Q: How is this nanobody meant to sit on its target, the quinol monooxygenase YgiN from Rhizobium?

Target: MLIAIVDFIVAPESRDAVVARLLQDSKAIRAMEGNLAFSPYVDPVDEKAVRVWHEWRDVEHFRAYTASEIFKQLGLVLRPLMKAPPVSRRMMSEVLETVA

Starting binder: EVQLLESGGGEVQPGGSLRLSCAASGFTLSSYDMHWYRQAPGKQREWVSTIYYDGGTMYAESVKGRFTISRDNAKNTLYLQMSSLRAEDTAVYYCARAEDWLGVIDVWGQGTLVTVKP

Structure prediction before any mutation:
Amino acid sequence: MLIAIVDFIVAPESRDAVVARLLQDSKAIRAMEGNLAFSPYVDPVDEKAVRVWHEWRDVEHFRAYTASEIFKQLGLVLRPLMKAPPVSRRMMSEVLETVA
Amino acid sequence: EVQLLESGGGEVQPGGSLRLSCAASGFTLSSYDMHWYRQAPGKQREWVSTIYYDGGTMYAESVKGRFTISRDNAKNTLYLQMSSLRAEDTAVYYCARAEDWLGVIDVWGQGTLVTVKP
């Protein structure tokens, strides 16, 4: 399983609009083949910080996402609002257990 | 074969100017988000500037107003015009191609050294 974490900084007054756009696209992204999770988060202390957590079955499904029109259009909206390039981390992982 | 080749580094006095070039081969430069990074001795590599595939630009606060990123699509070449150089600008400068707008770099140049001497 691939876990991708995207962290970026926006102006505080832009953060609500950024989260709203991520939530708008999240329904379609979660419906994509091989998506296991896609969620935006905000930092409770740093009012500029946004995090996107997403999980994909494998690298191939993730690359199909980054090649998609949804991904490109999301970038066109978000890039002008960012104060620096995002910091992205991508990890291959295995779930050891789920405790619910 | 995808390559990035930097040039134009050298020694310069404080307040001086340099223009760095990055020749791209094996891909169309204007189809990608392109970046300049730098690494001072003993420090982590840091982001300097970005030109997006649509032409938008972005700068680190430490260089804003002094550095200008640009490209010549006909020459498939990225540039960094540096002016009002300071001692703290001394570093190896790298051009880099981003995979996409998420900022992950999939191609690095070998770097060109800029030394600002008193």

A: All structures and binding effects here are computed, not measured. Numbering is sequential along each chain, with no antibody scheme.

In the binder's CDR3, W101 lies against target F71, L74, G75, L78, R79 and M82, while L102 reaches target V6, F71 and S88. Binder D33, Y52, Y53 and D54 surround target R79, and binder H35, W47 and M58 cover the target's K83–P85 loop.

Q: Binder G103 only grazes target P86. Is predicted binding weaker or stronger with G103A?

A: Stronger, so this becomes the parent, the design that further edits build on. The added methyl rests on target P85 and P86, and may also stiffen CDR3.

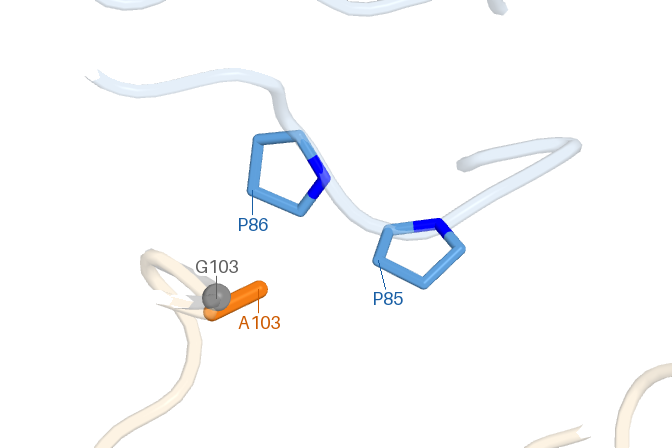
G103A beside target P85 and P86, with the old side chain gray, the new orange and target residues blue. The close-ups each come from a single predicted structure, whose polar contacts are dashed; some don't hold up in repeat predictions, and the text doesn't count them.

Q: Binder Y52 leans on target R79, and M58 on target K83–P85. Does Y52W+M58Y help or hurt the prediction?

A: It hurts badly. W52 adds target P85, Y58 loses it, and binder D54's salt bridge to target R79 disappears. The larger rings may crowd this area.

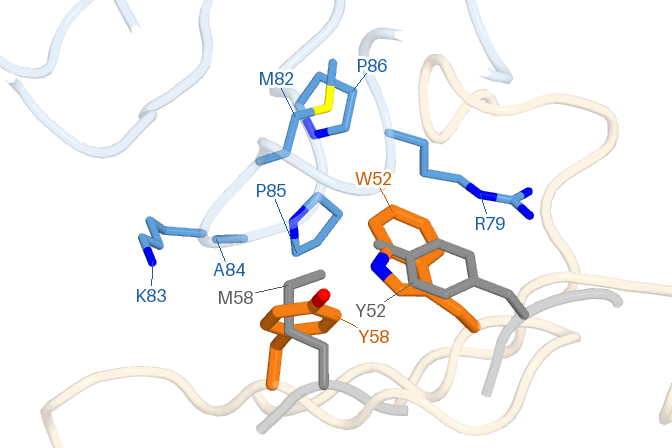
Y52W+M58Y near target R79 and M82–P86.

Q: Binder W101 covers the target's F71–L78 helix and hydrogen-bonds to its F71 backbone. Is W101T predicted better, worse or tied?

A: Far worse, with no reliable placement of the binder. Threonine is probably too small to replace the indole.

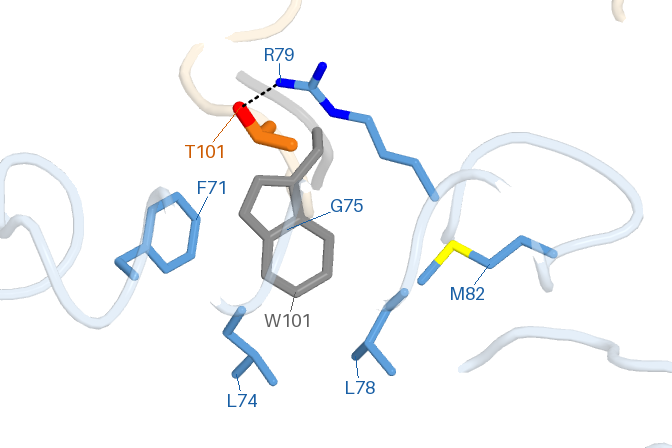
W101T among target F71, L74, G75, L78, R79 and M82.

Q: D54S+W101P replaces that tryptophan and the aspartate paired with target R79. Is binding expected to be weaker or stronger?

A: Much weaker, and no dependable complex emerges. Losing the indole could explain it, leaving the effect of D54S unknown.

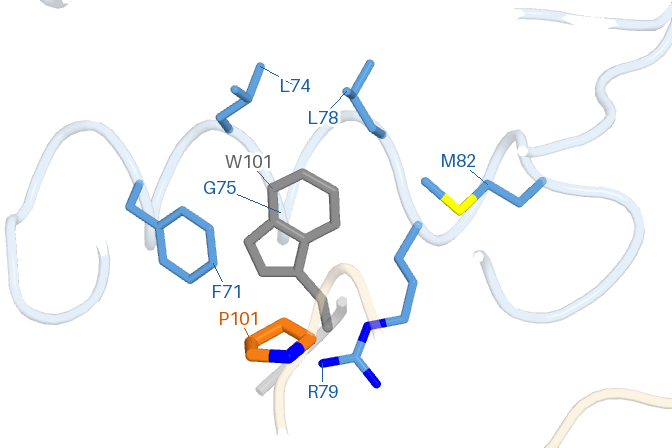
W101P among target F71, L74, G75, L78, R79 and M82.

Q: Binder G56 and T57 have no lasting target contact. Does G56A+T57I help or hurt in the model?

A: It helps, and both edits join the parent. A56 just brushes target R79, I57 finds no steady partner, and binder M58 and A103 lose some packing on the target's prolines. The contacts don't explain the gain.

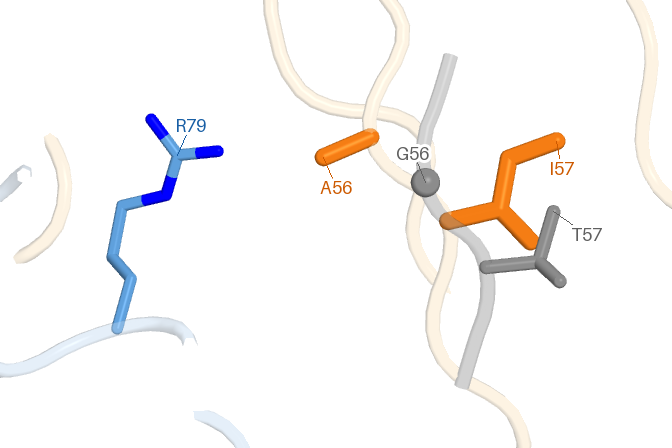
G56A+T57I with target R79.

Q: Binder M58 now rests on target K83 and A84. How would you tag the M58F prediction: better, worse or tie?

A: Worse, by a lot. F58 meets target A84 and P85, but binder H35, W47 and W101 lose target P85, A84 and L78 respectively. A rigid ring may fit less easily than methionine.

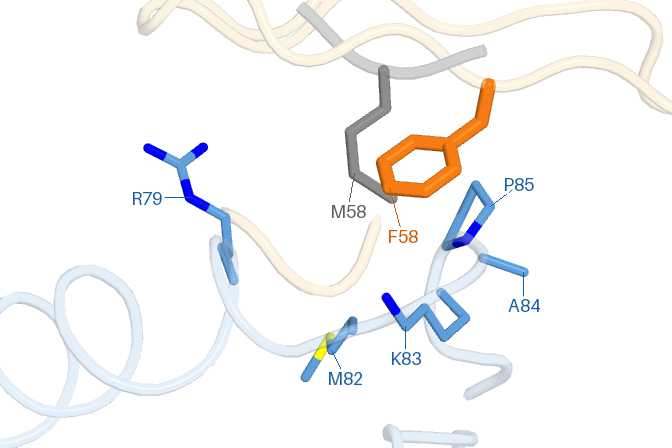
M58F near target R79 and M82–P85.

Q: Binder E99 forms a salt bridge with target R63. Is modelled binding weaker or stronger with E99D?

A: Neither, so the parent stays. The shorter side chain loses the bridge, which suggests it contributes little.

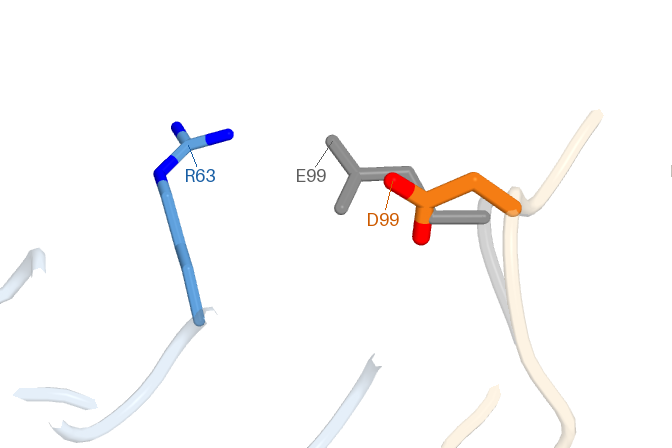
E99D with target R63.

Q: Binder Y52 contacts target R79, and D100 target F71. Should Y52D+D100I help or hurt?

A: It is predicted to hurt greatly. The binder has no convincing position, so contacts can't show which edit is responsible.

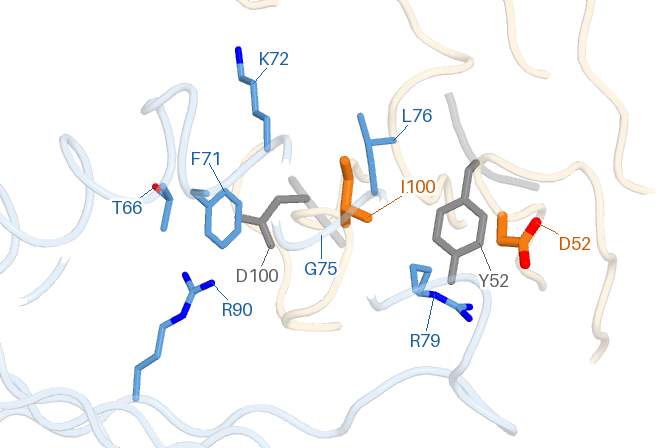
Y52D+D100I with target residues including F71 and R79.

Q: Binder T50 skims target P85. Does T50W model as better, worse or a tie?

A: Worse. Yet W50 presses on target R79 and P85, and binder E99 gains a bridge to target R90. These added contacts leave the decline unexplained.

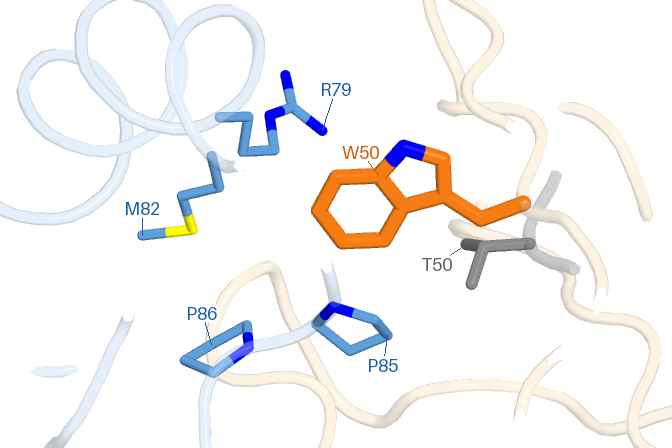
T50W near target R79, M82, P85 and P86.

Q: T50Y+D100L changes that threonine and the aspartate against target F71. Weaker or stronger predicted binding?

A: Far weaker, without a trustworthy pose. Bulk at 50 or lost charge at 100 could be responsible.

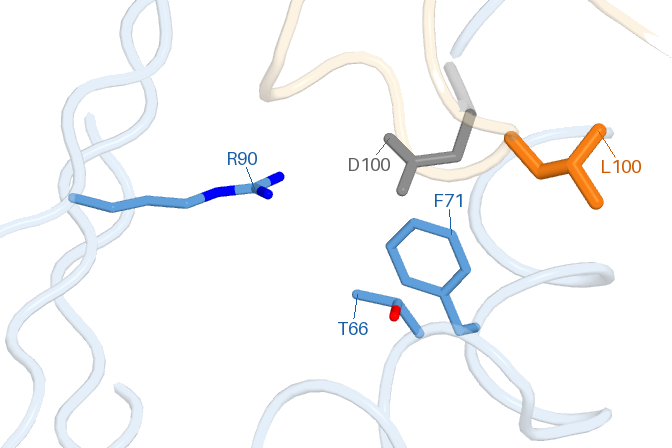
D100L laid onto the parent's pose, with target T66, F71 and R90.

Q: Next to helix-covering W101, binder L102 touches target V6 and F71 and makes a backbone hydrogen bond to target S88. Does W101L+L102N help or hurt?

A: It hurts the prediction severely. L101 reaches only target F71 and K72, and N102 only target F71 and S88. Both hydrogen bonds and much nonpolar packing vanish, which likely accounts for it.

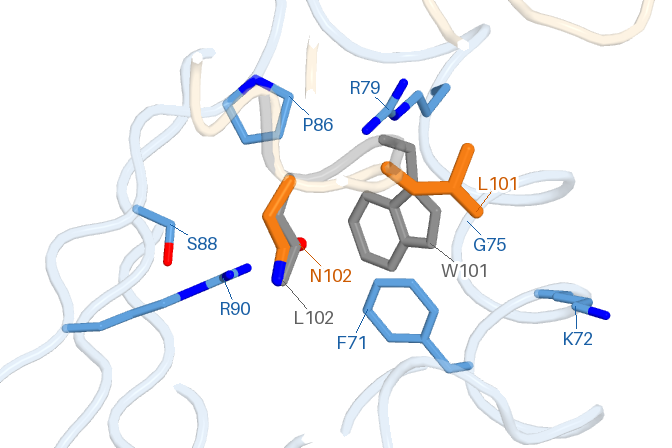
W101L+L102N with target residues including F71, K72 and S88.

Q: Binder D100 sits on target F71, and A103 now just grazes target P85 and P86. Better, worse or tie for D100N+A103V?

A: Worse, as modelled. N100 keeps target F71 and V103 meets target P85, but binder L102 loses its bond to target S88. CDR3 may be nudged out of place.

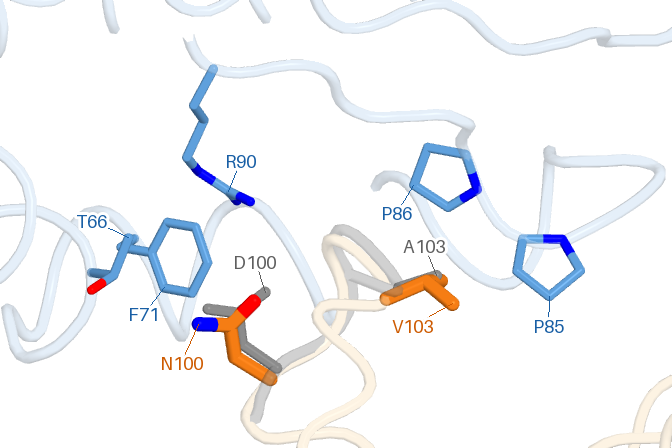
D100N+A103V with target residues including F71, P85 and P86.

Q: Binder S31 has no stable contact, and A56 brushes target R79. Is S31D+A56G expected to bind more weakly or strongly?

A: More weakly. Neither new residue holds a contact. This fits a benefit from A56, though S31D could also be the cause.

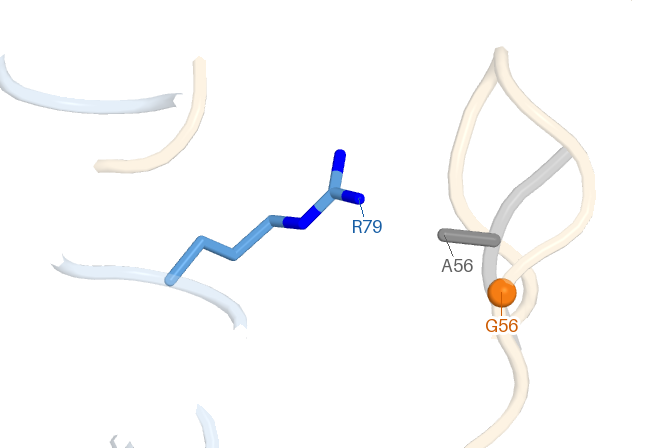
A56G beside target R79.

Q: Binder Y53 lightly touches target L76 and R79, while A98 has no regular target partner. Does Y53D+A98S help or hurt?

A: It helps in the prediction, and both edits enter the parent. Neither residue steadily contacts the target, so the reason is unclear. Extra negative charge near target R79 is one possibility.

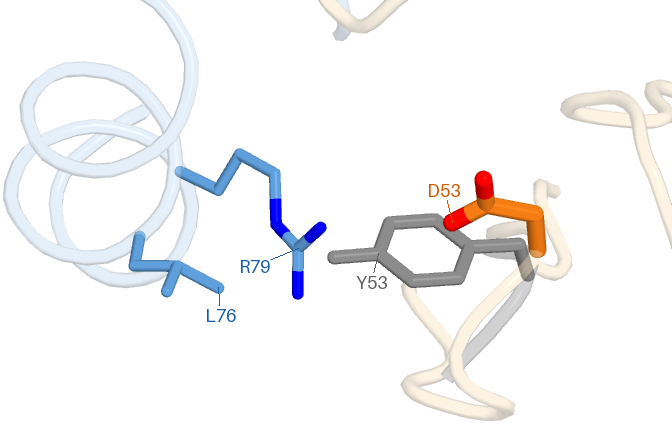
Y53D with target L76 and R79.

Q: Binder Y52 and D100 still lie on target R79 and F71. Which tag does the model give Y52F+D100S: better, worse or tie?

A: Much worse. F52 keeps target R79, S100 scarcely reaches target F71, and binder L102's backbone bond moves from target S88 to R90. That rearrangement may be costly, as may the missing tyrosine hydroxyl.

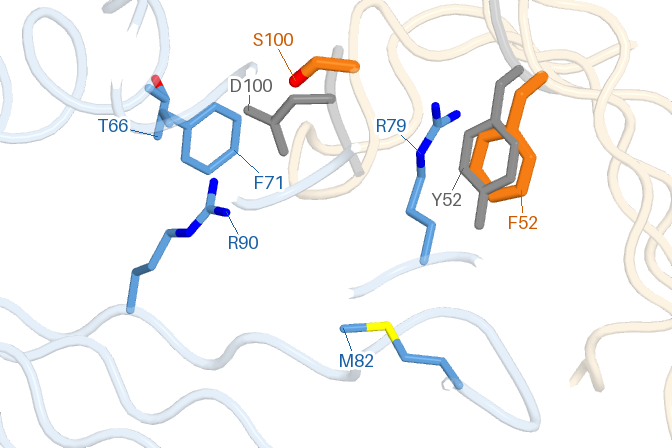
Y52F+D100S with target residues including F71, R79 and R90.

Q: Binder M58 now lies against target M82 and A84, with D100 on target F71. Weaker or stronger with M58K+D100N?

A: Predicted binding is much weaker, although K58 hydrogen-bonds to the target backbone at P80 and M82, and N100 retains target F71. Those bonds may not repay the cost of partly burying a charge, but D100N could contribute too.

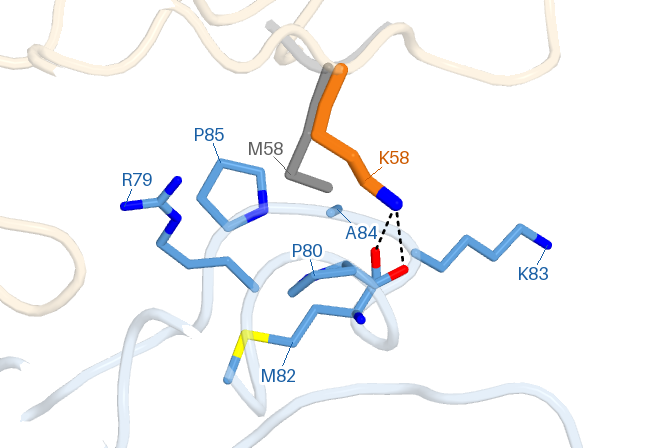
M58K near target R79, P80 and M82–P85.

Q: Binder L102 engages target V6, F71 and S88, while A103 skims target P85 and P86. Does L102V+A103V help or hurt computed binding?

A: It hurts greatly. V102 touches the same residues plus target P86 but lacks the backbone bond, and V103 has no lasting contact. Adjacent beta-branched residues may distort the loop.

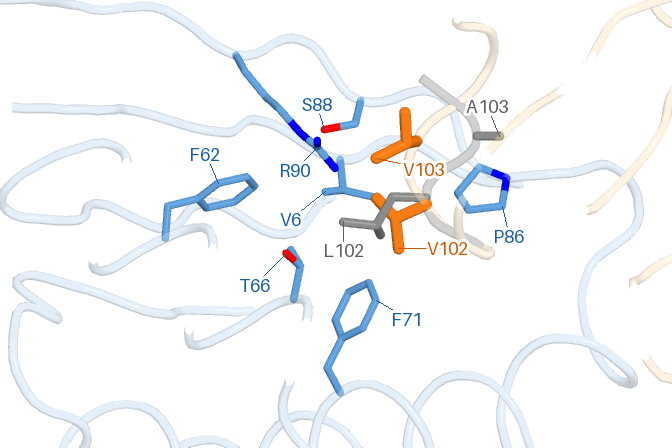
L102V+A103V with target residues including V6, F71, P86 and S88.

Q: Binder Y52 and D54 hold target R79 through packing and a salt bridge. Is Y52V+D54N predicted better, worse or tied?

A: Worse. The binder shifts: its V52 and D53 meet target K72, N54 grazes target E69 and K72, and W47 moves to target R79 and P80. The original pair probably helps fix the orientation.

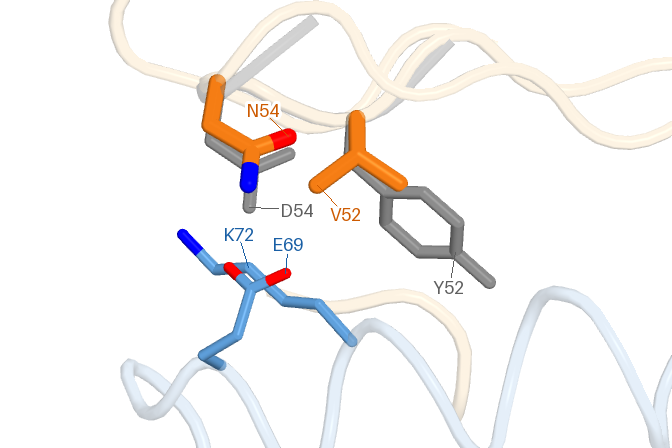
Y52V+D54N with target E69 and K72, the parent laid onto the new pose.

Q: Which design comes out best overall?

A: The one carrying Y53D+G56A+T57I+A98S+G103A. It is predicted to be far better than the start, with a confidently modelled interface.

Its sequence: EVQLLESGGGEVQPGGSLRLSCAASGFTLSSYDMHWYRQAPGKQREWVSTIYDDGAIMYAESVKGRFTISRDNAKNTLYLQMSSLRAEDTAVYYCARSEDWLAVIDVWGQGTLVTVKP

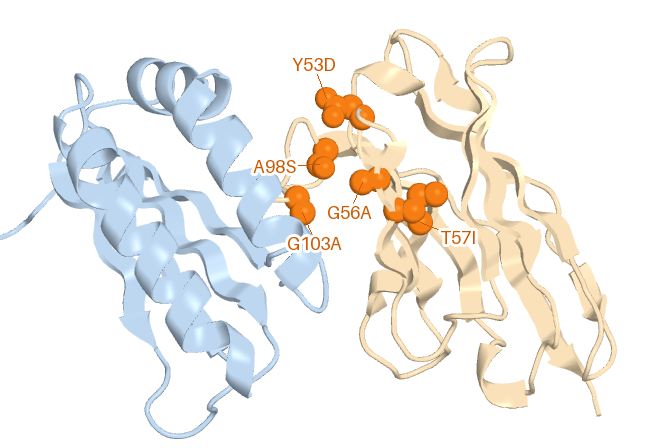
The final complex, with the target pale blue, the binder pale orange and side chains changed from the start as orange spheres.

Q: What does this target want from a binder?

A: The predictions favor tryptophan at binder 101, spread over the target helix and bonded to its F71 backbone. They also favor leucine at 102 against target V6 and F71, with its backbone bond to target S88, and aspartate at 100. Target R79 suits a tyrosine at 52 and an acid at 54. The evidence for these last four comes only from paired edits.

Near target M82–P85, the preferred design keeps W47 and flexible M58, with a small alanine at 103. The predictions argue against shrinking 101, putting rings at 50 or 58, or pairing valines at 102 and 103. Extra contacts alone are a poor guide, since the gains come from edits at the margins that leave the core intact.